Researcher: Here are the two sequences.
Target, a dinitrogenase iron-molybdenum cofactor biosynthesis domain-containing protein from unclassified Psychromonas: MSYVIALTGGKLAPRFSKAEIFEFYNTQKRKIAVYKNPALDVSGCAGKRLLVNLLIERQCKTVIVRKIGENTLAKLLQASIQVQQGNTRHNIDQLLDDAILETNLLTDASQGVPKKCNGHTEHKGCKGHAG
Starting binder, a nanobody: QVQLQESGGGLVQAGGSLRLSCTASGRISSDFSMGWFRQAPGKEREFVATVILDFGRTDYADSVKGRFTISRDNAKNTVYLQMNSLKPEDTAVYYCAANRLGVDYYTPNADYWGQGTQVTVSS

Computed backbone of the complex, before any changes:
């Protein structure tokens, strides 16, 4: 089981789905893997699905994020992945310590960032029926 | 269909330097990482270094940080491992590896492996 950090430029990425890479750490805070974000070159729901599948396949216990969308958060929670909200001013060691101590878990999809409609374009949801 | 060809291995004295090359033949997309693992006699294959091709982001095993540098030449589909300040414990077969998206450091699992090149560091 691993602790995973969404990173851009070596720091916690402002948005989970737009992170450049994901770094995987064990419980002793050693880096054990690094992966490019598969959603960067695949837009929409398909890209986010690839990203969630990466975390599932790699046995993610907890992913550390700054901001995450409601739908993506729901998918992670449904997959029994814990989601820790981190601070962009914290370094990797601090982010990992907080995740191991479970100091700021997001436990409900409504804690994610709502999808905004800009008033003139409705966007189809990734789930199809219920948003 | 990707084939990885290593070169540059050999015998070198402790404190010396060597540069390994790995050239990919066939189609390798920029979303791959390329890098190096090594295997000493009687030990498991271990991670050495990696570069994510489209970002140029590099990473290293703790045992080689500051001594080894990985670099890429995308025009030649080639990655290089510059090995400085070599020690007898760096003696191993060095394998080029290519992985879609990323790399696992402690469970070597590459989409493509090279055949390996021997590096021997004498005291």
């Amino acid at each position: 089981m691993s602790y995973v950090i969404a990173l851009t430029g070596g720091k916690l990425a402002p948005r989970f789905s737009k992170a450049e890479i994901f770094e995987f750490y064990n419980t002793q805070k050693r880096k054990i893997a690094v992966y490019k974000n598969p959603a960067l070159d695949v837009s929409g729901c398909a890209g986010k699905r690839l990203l969630v599948n990466l975390l599932i396949e790699r046995q993610c216990k907890t992913v550390i994020v700054r901001k995450i969308g409601e739908n993506t958060l729901a998918k992670l929670l449904q997959a029994s992945i814990q989601v820790q909200q981190g601070n962009t001013r914290h370094n990797i060691d601090q982010l990992l310590d907080d995740a191991i101590l479970e100091t700021n878990l997001l436990t409900d999809a409504s804690q994610g960032v709502p999808k905004k409609c800009n008033g003139h374009t409705e966007h189809k949801g990734c789930k199809g029926h219920a948003g | 269909q990707v084939q990885l060809q290593e070169s540059g291995g050999g015998l070198v004295q402790a404190g010396g330097s060597l540069r390994l090359s790995c050239t990919a033949s066939g189609r390798i997309s920029s979303d791959f990482s390329m890098g190096w693992f090594r295997q000493a006699p009687g030990k498991e294959r271990e991670f050495v270094a990696t570069v994510i091709l489209d970002f140029g982001r590099t990473d290293y095993a703790d045992s080689v940080k500051g001594r080894f540098t990985i670099s890429r030449d995308n025009a030649k589909n080639t990655v290089y491992l510059q090995m400085n300040s070599l020690k007898p414990e760096d003696t191993a077969v060095y394998y080029c590896a290519a992985n879609r998206l990323g790399v696992d450091y402690y469970t070597p699992n590459a989409d493509y492996w090279g055949q390996g090149t021997q590096v021997t560091v004498s005291s």
Where does the nanobody sit?

Modeller: On an exposed strand of the target running from Ile32 to Lys36, with neighbouring strand residues Glu20, Ile21 and Glu23 to one side. Positive charge is plentiful: Arg30, Lys31, Lys36 and Arg58. In the nanobody, CDR3 lies along the strand. The backbones of Leu101, Val103 and Tyr105 hydrogen-bond to the backbones of Lys36, Val34 and Ile32, while Asp104 forms a salt bridge with Arg58. CDR2 brings Phe55 onto Glu20, Ile21, Lys36 and Leu40, and pairs Asp54 with Lys36, Arg57 with Glu23 and Asp59 with Lys31. Just outside CDR2, Asp62 pairs with Arg30. Both chains are numbered straight through from their first residue, not by an antibody scheme.

Researcher: How firm is all this?

Modeller: Structures and outcomes alike are computed, not measured; they are plausible predictions that no experiment has checked.

Researcher: Start with CDR3. What does the mutation Y106H do?

Modeller: Tyr106 packs its ring against the target's Ile32. With histidine there, the design scores far below the start, which remains the working design. The model no longer settles on a trustworthy placement, so no new contacts can be read. Histidine is smaller and more polar than tyrosine, and probably covers a greasy isoleucine less well.

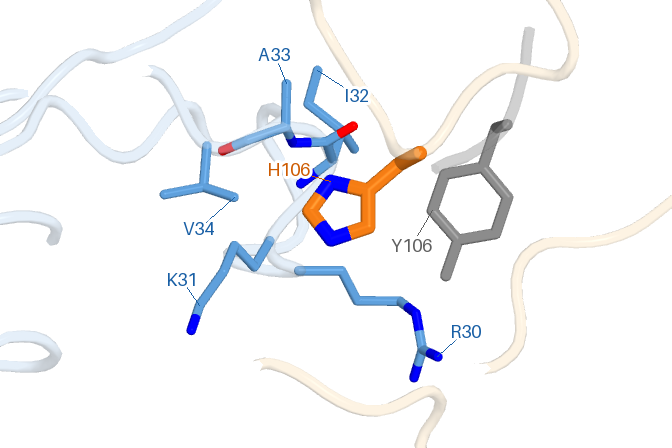
Y106H laid onto the earlier design's pose, with the old side chain gray, the new one orange and the target's Arg30, Lys31, Ile32, Ala33 and Val34 blue. Here and below, any dashes link polar atoms that lie close in one sampled model; the text goes by what most predictions agree on, which may be fewer bonds.

Researcher: Next, G102I, also in CDR3. What is Gly102 doing?

Modeller: Very little directly: it lies between two residues whose backbones pair with the strand, and only grazes the target's Val34 and Tyr35. The mutation is predicted to be very harmful, and the working design is unchanged. Confidence in the binding pose is lost, and such a light starting contact doesn't explain so large a drop.

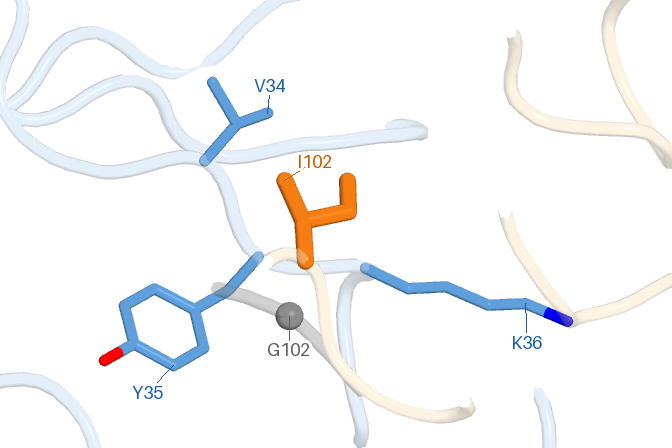
G102I beside the target's Val34, Tyr35 and Lys36.

Researcher: Now CDR2, with G56D. Does Gly56 touch the target?

Modeller: No, it has no lasting contact. The aspartate design is superior by the score and becomes the working design. Asp56 makes no steady contact either, but nearby Ile52 now packs on the target's Val34. A negative charge may suit this lysine- and arginine-rich surface in a general way, though no contact demonstrates it.

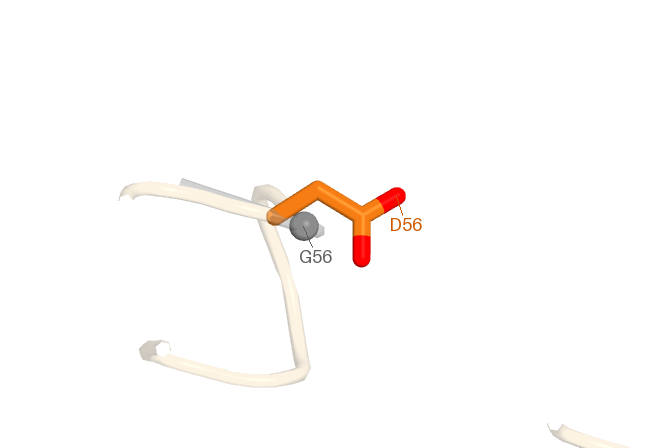
G56D in CDR2, with no target residue close enough to be drawn.

Researcher: That brings up Ile52 itself. What about I52P?

Modeller: Ile52 is the CDR2 residue now resting on Val34. Replacing it with proline ranks the design far lower, so the working design keeps isoleucine. Pro52 has no steady contact with the target, and the loss spreads: Phe55 comes off Glu20, and Leu101 comes off Tyr35. Proline restricts the backbone, which may disturb the loop as well as remove the isoleucine's greasy contact.

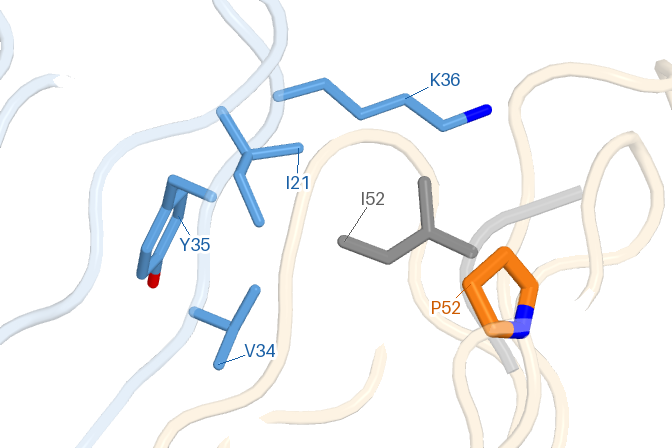
I52P beside the target's Ile21, Val34, Tyr35 and Lys36.

Researcher: Back to position 102 with a much smaller change, G102A. Gly102 still only grazes Val34 and Tyr35?

Modeller: Yes. Even so, alanine is predicted to impair binding severely, and glycine stays in the working design. Once more the model offers no dependable pose. The contacts don't say why one added methyl group should cost so much.

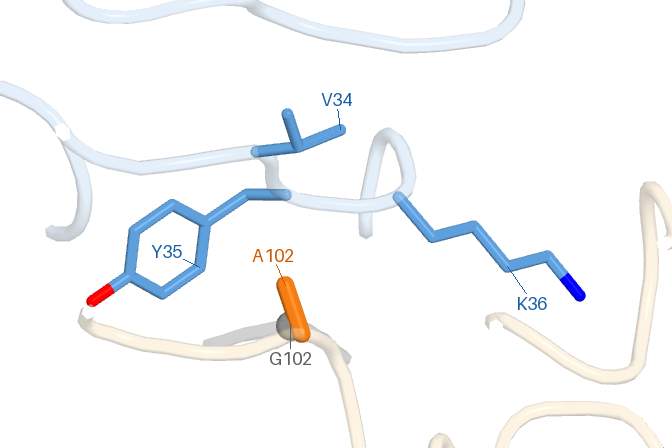
G102A beside the target's Val34, Tyr35 and Lys36.

Researcher: And its neighbour, L101E? That swaps a greasy side chain for a charged one.

Modeller: Leu101 packs on the target's Tyr35, and its backbone hydrogen-bonds to the backbone of Lys36. With glutamate, the design scores above its predecessor and becomes the working design. The backbone bond survives and the packing on Tyr35 goes, but Phe32 in CDR1 now packs on Ile21, Val34 and Tyr35. There are costs too: Asp54 loses its salt bridge with Lys36, and Tyr105 loses its packing on Ala33 and Val34. The new aromatic contact from Phe32 probably outweighs them.

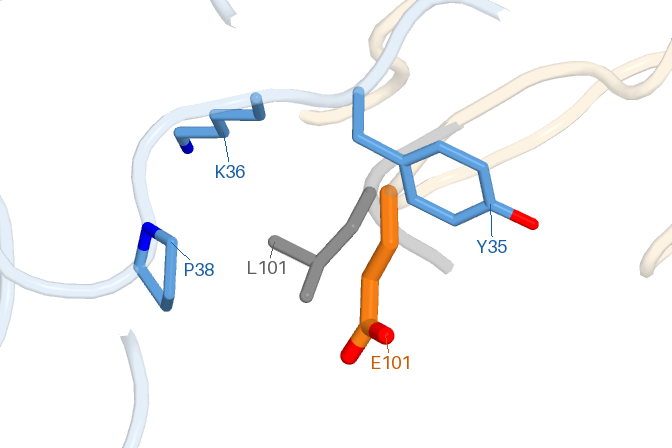
L101E beside the target's Tyr35, Lys36 and Pro38.

Researcher: In CDR2, Phe55 could become tyrosine. What does F55Y do?

Modeller: Phe55 packs on the target's Glu20 and Ile21. As a single mutation, F55Y ranks far lower, and phenylalanine is retained. The predicted pose becomes unreliable. Tyrosine keeps the aromatic ring and adds only a hydroxyl, so the contacts give no clear reason for a fall this large.

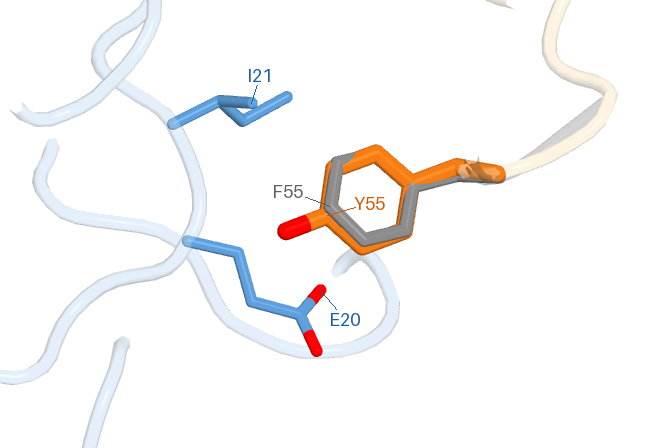
F55Y laid onto the earlier design's pose, beside the target's Glu20 and Ile21.

Researcher: Consider three mutations together: F32I in CDR1, with V103I and D104M in CDR3.

Modeller: Phe32 packs on Ile21, Val34, Tyr35 and Lys36. Val103 holds the strand through its backbone, and Asp104 contacts Tyr35 and forms the salt bridge with Arg58. Changed together, they make a design that is far inferior by the score, so none is carried forward. No confident interface remains to inspect. Methionine can't replace aspartate's charge opposite Arg58, which may contribute, but the three effects can't be separated.

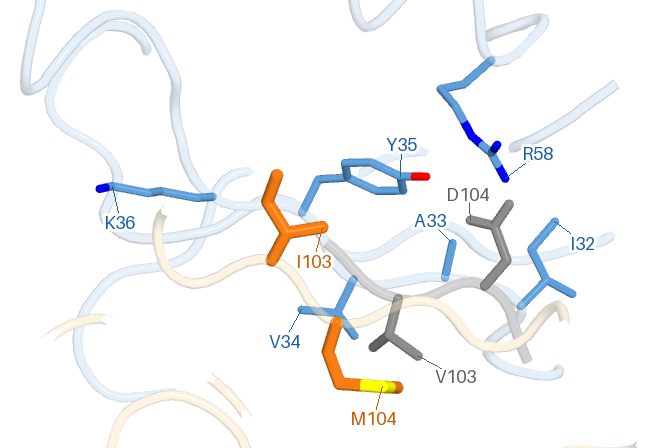
D104M and V103I laid onto the earlier design's pose, beside the target's Ile32, Ala33, Val34, Tyr35, Lys36 and Arg58.

Researcher: Another triple: F32L in CDR1, with F55L and R57D in CDR2.

Modeller: Here Phe32 and Phe55 supply aromatic packing, Phe55 on Glu20 and Ile21, while Arg57 forms a salt bridge with Glu23 despite having the like-charged Lys31 close by. The combination is predicted to be strongly harmful, and the working design stands. The model can't place this binder with confidence. R57D sets a negative charge where Glu23 is already negative, a likely problem, but the leucines may share the blame.

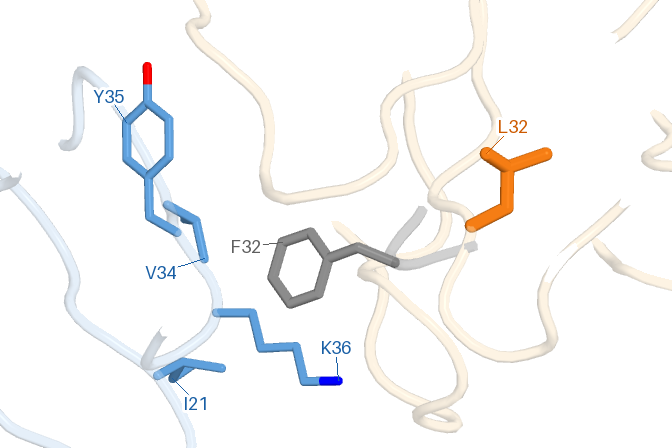
F32L beside the target's Ile21, Val34, Tyr35 and Lys36.

Researcher: What about R100P, at the start of the CDR3 stretch that meets the strand?

Modeller: Arg100 makes only slight contact with the target's Lys36. The proline design scores far below the working design, which is kept. Pro100 has no lasting contact, and the whole pose shifts: Phe32 leaves Ile21, Val34 and Tyr35, while Tyr106 gains packing on Lys31. Proline's restricted backbone may be forcing the loop into a different shape.

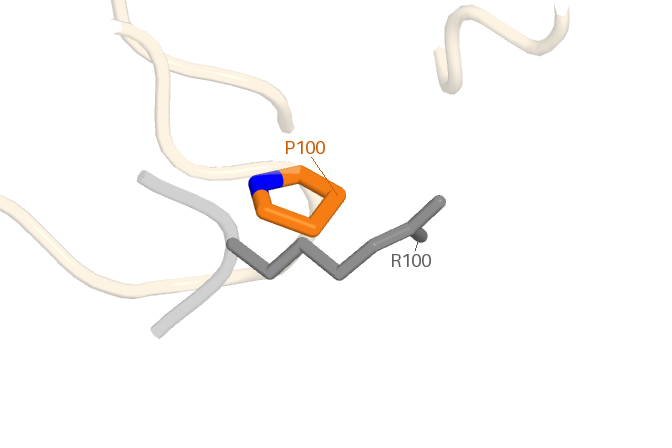
R100P with the old binder laid onto the new pose, and no target residue close enough to be drawn.

Researcher: Arg57 was part of that last triple. Taken alone, what does R57I do?

Modeller: It removes the arginine that pairs with Glu23. Binding is predicted to be much impaired, and Arg57 stays. Ile57 packs on the target's Ile21, and Asp54 recovers its salt bridge with Lys36, yet Phe32 loses its packing on Ile21, Val34 and Tyr35. Those gains evidently don't make up for the lost charge pair and aromatic packing.

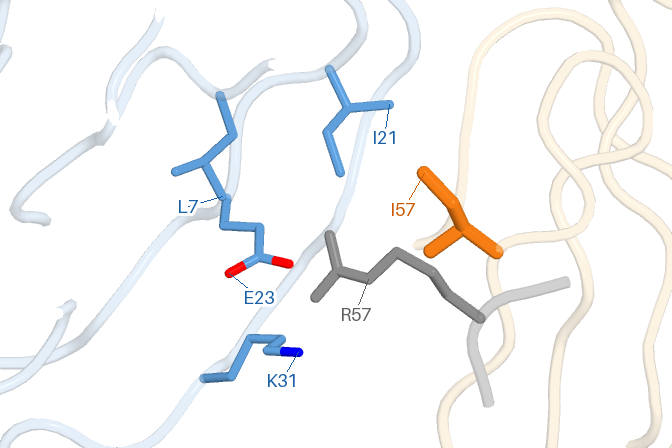
R57I beside the target's Leu7, Ile21, Glu23 and Lys31.

Researcher: In CDR1, I28T. Is Ile28 in contact with anything on the target?

Modeller: Nothing steady. The mutation is predicted to be harmless, with a score about level, so the working design keeps isoleucine. Thr28 makes no steady contact either, which fits the flat result.

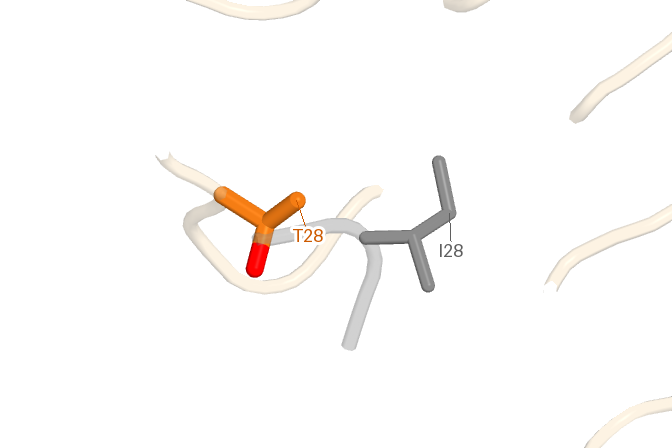
I28T with the old binder laid onto the new pose, and no target residue close enough to be drawn.

Researcher: Now I28T again, together with D31L in CDR1 and F55Y in CDR2.

Modeller: Ile28 and Asp31 have no steady target contact, and Phe55 packs on Glu20 and Ile21. This combination ranks higher and becomes the working design. Tyr55 holds the same two target residues, Thr28 and Leu31 still touch nothing steadily, and Asp104 loses its packing on Tyr35. I28T alone is neutral and F55Y alone is badly harmful, so the benefit depends on D31L or on the mutations acting together. The contacts don't settle which.

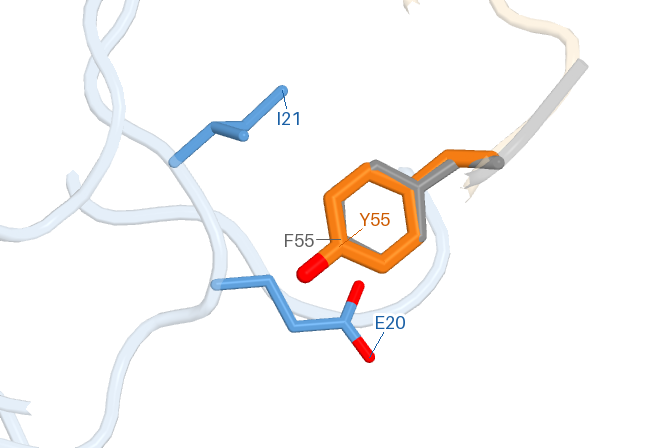
F55Y, from the triple mutation, beside the target's Glu20 and Ile21.

Researcher: With that as the background, what does D59N do in CDR2?

Modeller: Asp59 packs on the target's Lys31 and forms a salt bridge with it. Asparagine gives a design that scores about the same, so aspartate remains. Asn59 keeps the packing but, being uncharged, loses the salt bridge. Arg57 gains packing on Glu23 and Tyr105 on Ala33, which may offset that loss.

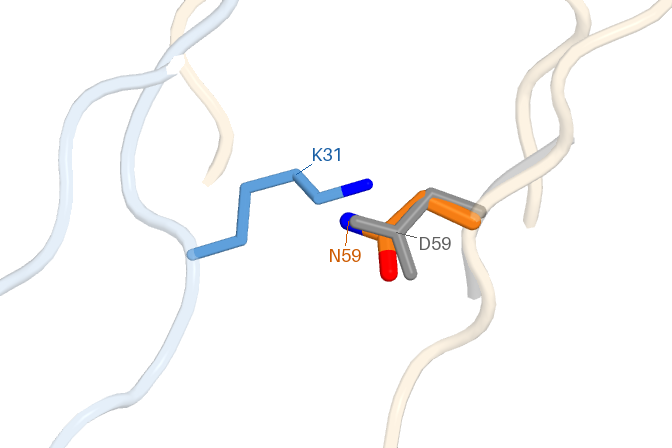
D59N beside the target's Lys31.

Researcher: And Y105I, in the middle of the CDR3 contact?

Modeller: Tyr105 packs on Lys31 and Ile32, and its backbone hydrogen-bonds to that of Ile32. With isoleucine the design is far inferior by the score, and tyrosine stays. The model loses its grip on the pose. Isoleucine is greasy but has no aromatic ring, so it probably covers the lysine and isoleucine less well.

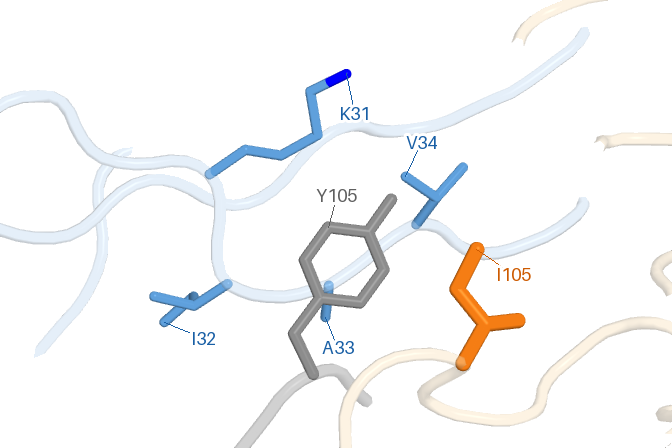
Y105I laid onto the earlier design's pose, beside the target's Lys31, Ile32, Ala33 and Val34.

Researcher: Position 102 once more, with a long charged side chain: G102K.

Modeller: Gly102 still only brushes Val34 and Tyr35. Lysine neither helps nor hurts appreciably by the score, and the working design keeps glycine. Lys102 packs on Tyr35, and Tyr105 gains packing on Ala33, yet these extra contacts bring no clear gain. Alanine and isoleucine did far worse here, but in earlier backgrounds, so size alone doesn't explain this position.

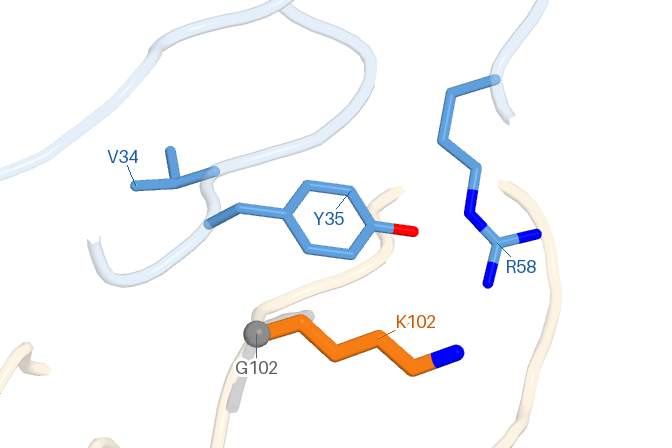
G102K beside the target's Val34, Tyr35 and Arg58.

Researcher: Which design stands best overall?

Modeller: The one carrying G56D, L101E, I28T, D31L and F55Y. It ranks far above the start, and its predicted interface is confident.
Best design: QVQLQESGGGLVQAGGSLRLSCTASGRTSSLFSMGWFRQAPGKEREFVATVILDYDRTDYADSVKGRFTISRDNAKNTVYLQMNSLKPEDTAVYYCAANREGVDYYTPNADYWGQGTQVTVSS

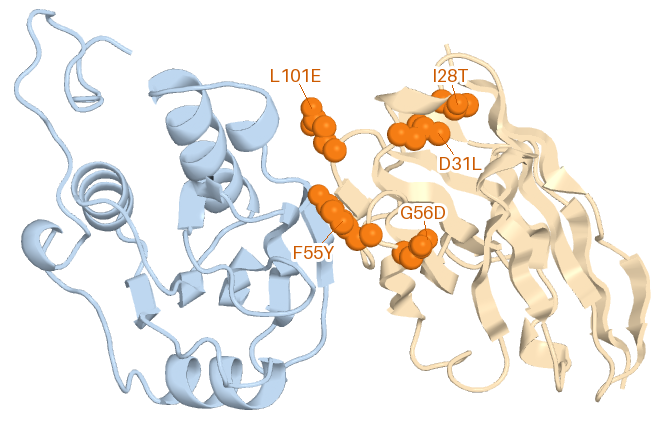
The whole final complex, with the target pale blue, the binder pale orange and the side chains that differ from the start as orange spheres.

Researcher: So what does this target want from a binder?

Modeller: The predictions favor a CDR3 that runs along the Ile32 to Lys36 strand, bonded through the backbones of residues 101, 103 and 105. Tyrosines at 105 and 106 suit Ile32 and its surroundings; isoleucine at 105 and histidine at 106 both fare badly. Position 101 takes glutamate well, since its backbone bond remains.

Around that core, the model favors an aromatic Phe32 over Ile21, Val34 and Tyr35, although its replacements were only tried alongside other mutations. Ile52 adds greasy packing on Val34. Position 55 suits an aromatic ring on Glu20 and Ile21, but tyrosine works only in the company of I28T and D31L.

Charge should complement the surface. Arg57 opposite Glu23 looks important, as both replacements fare badly, though one came in a triple. Asp104 opposite Arg58 and Asp62 opposite Arg30 are sensible to keep, but neither was tested alone. Asp59 opposite Lys31 is less critical, since asparagine scores about level.

The main things to avoid are proline at 52 or 100 and the loss of Arg57's positive charge. Gly102 is best left alone: alanine and isoleucine score far lower, and lysine, in the later background, gains nothing clear.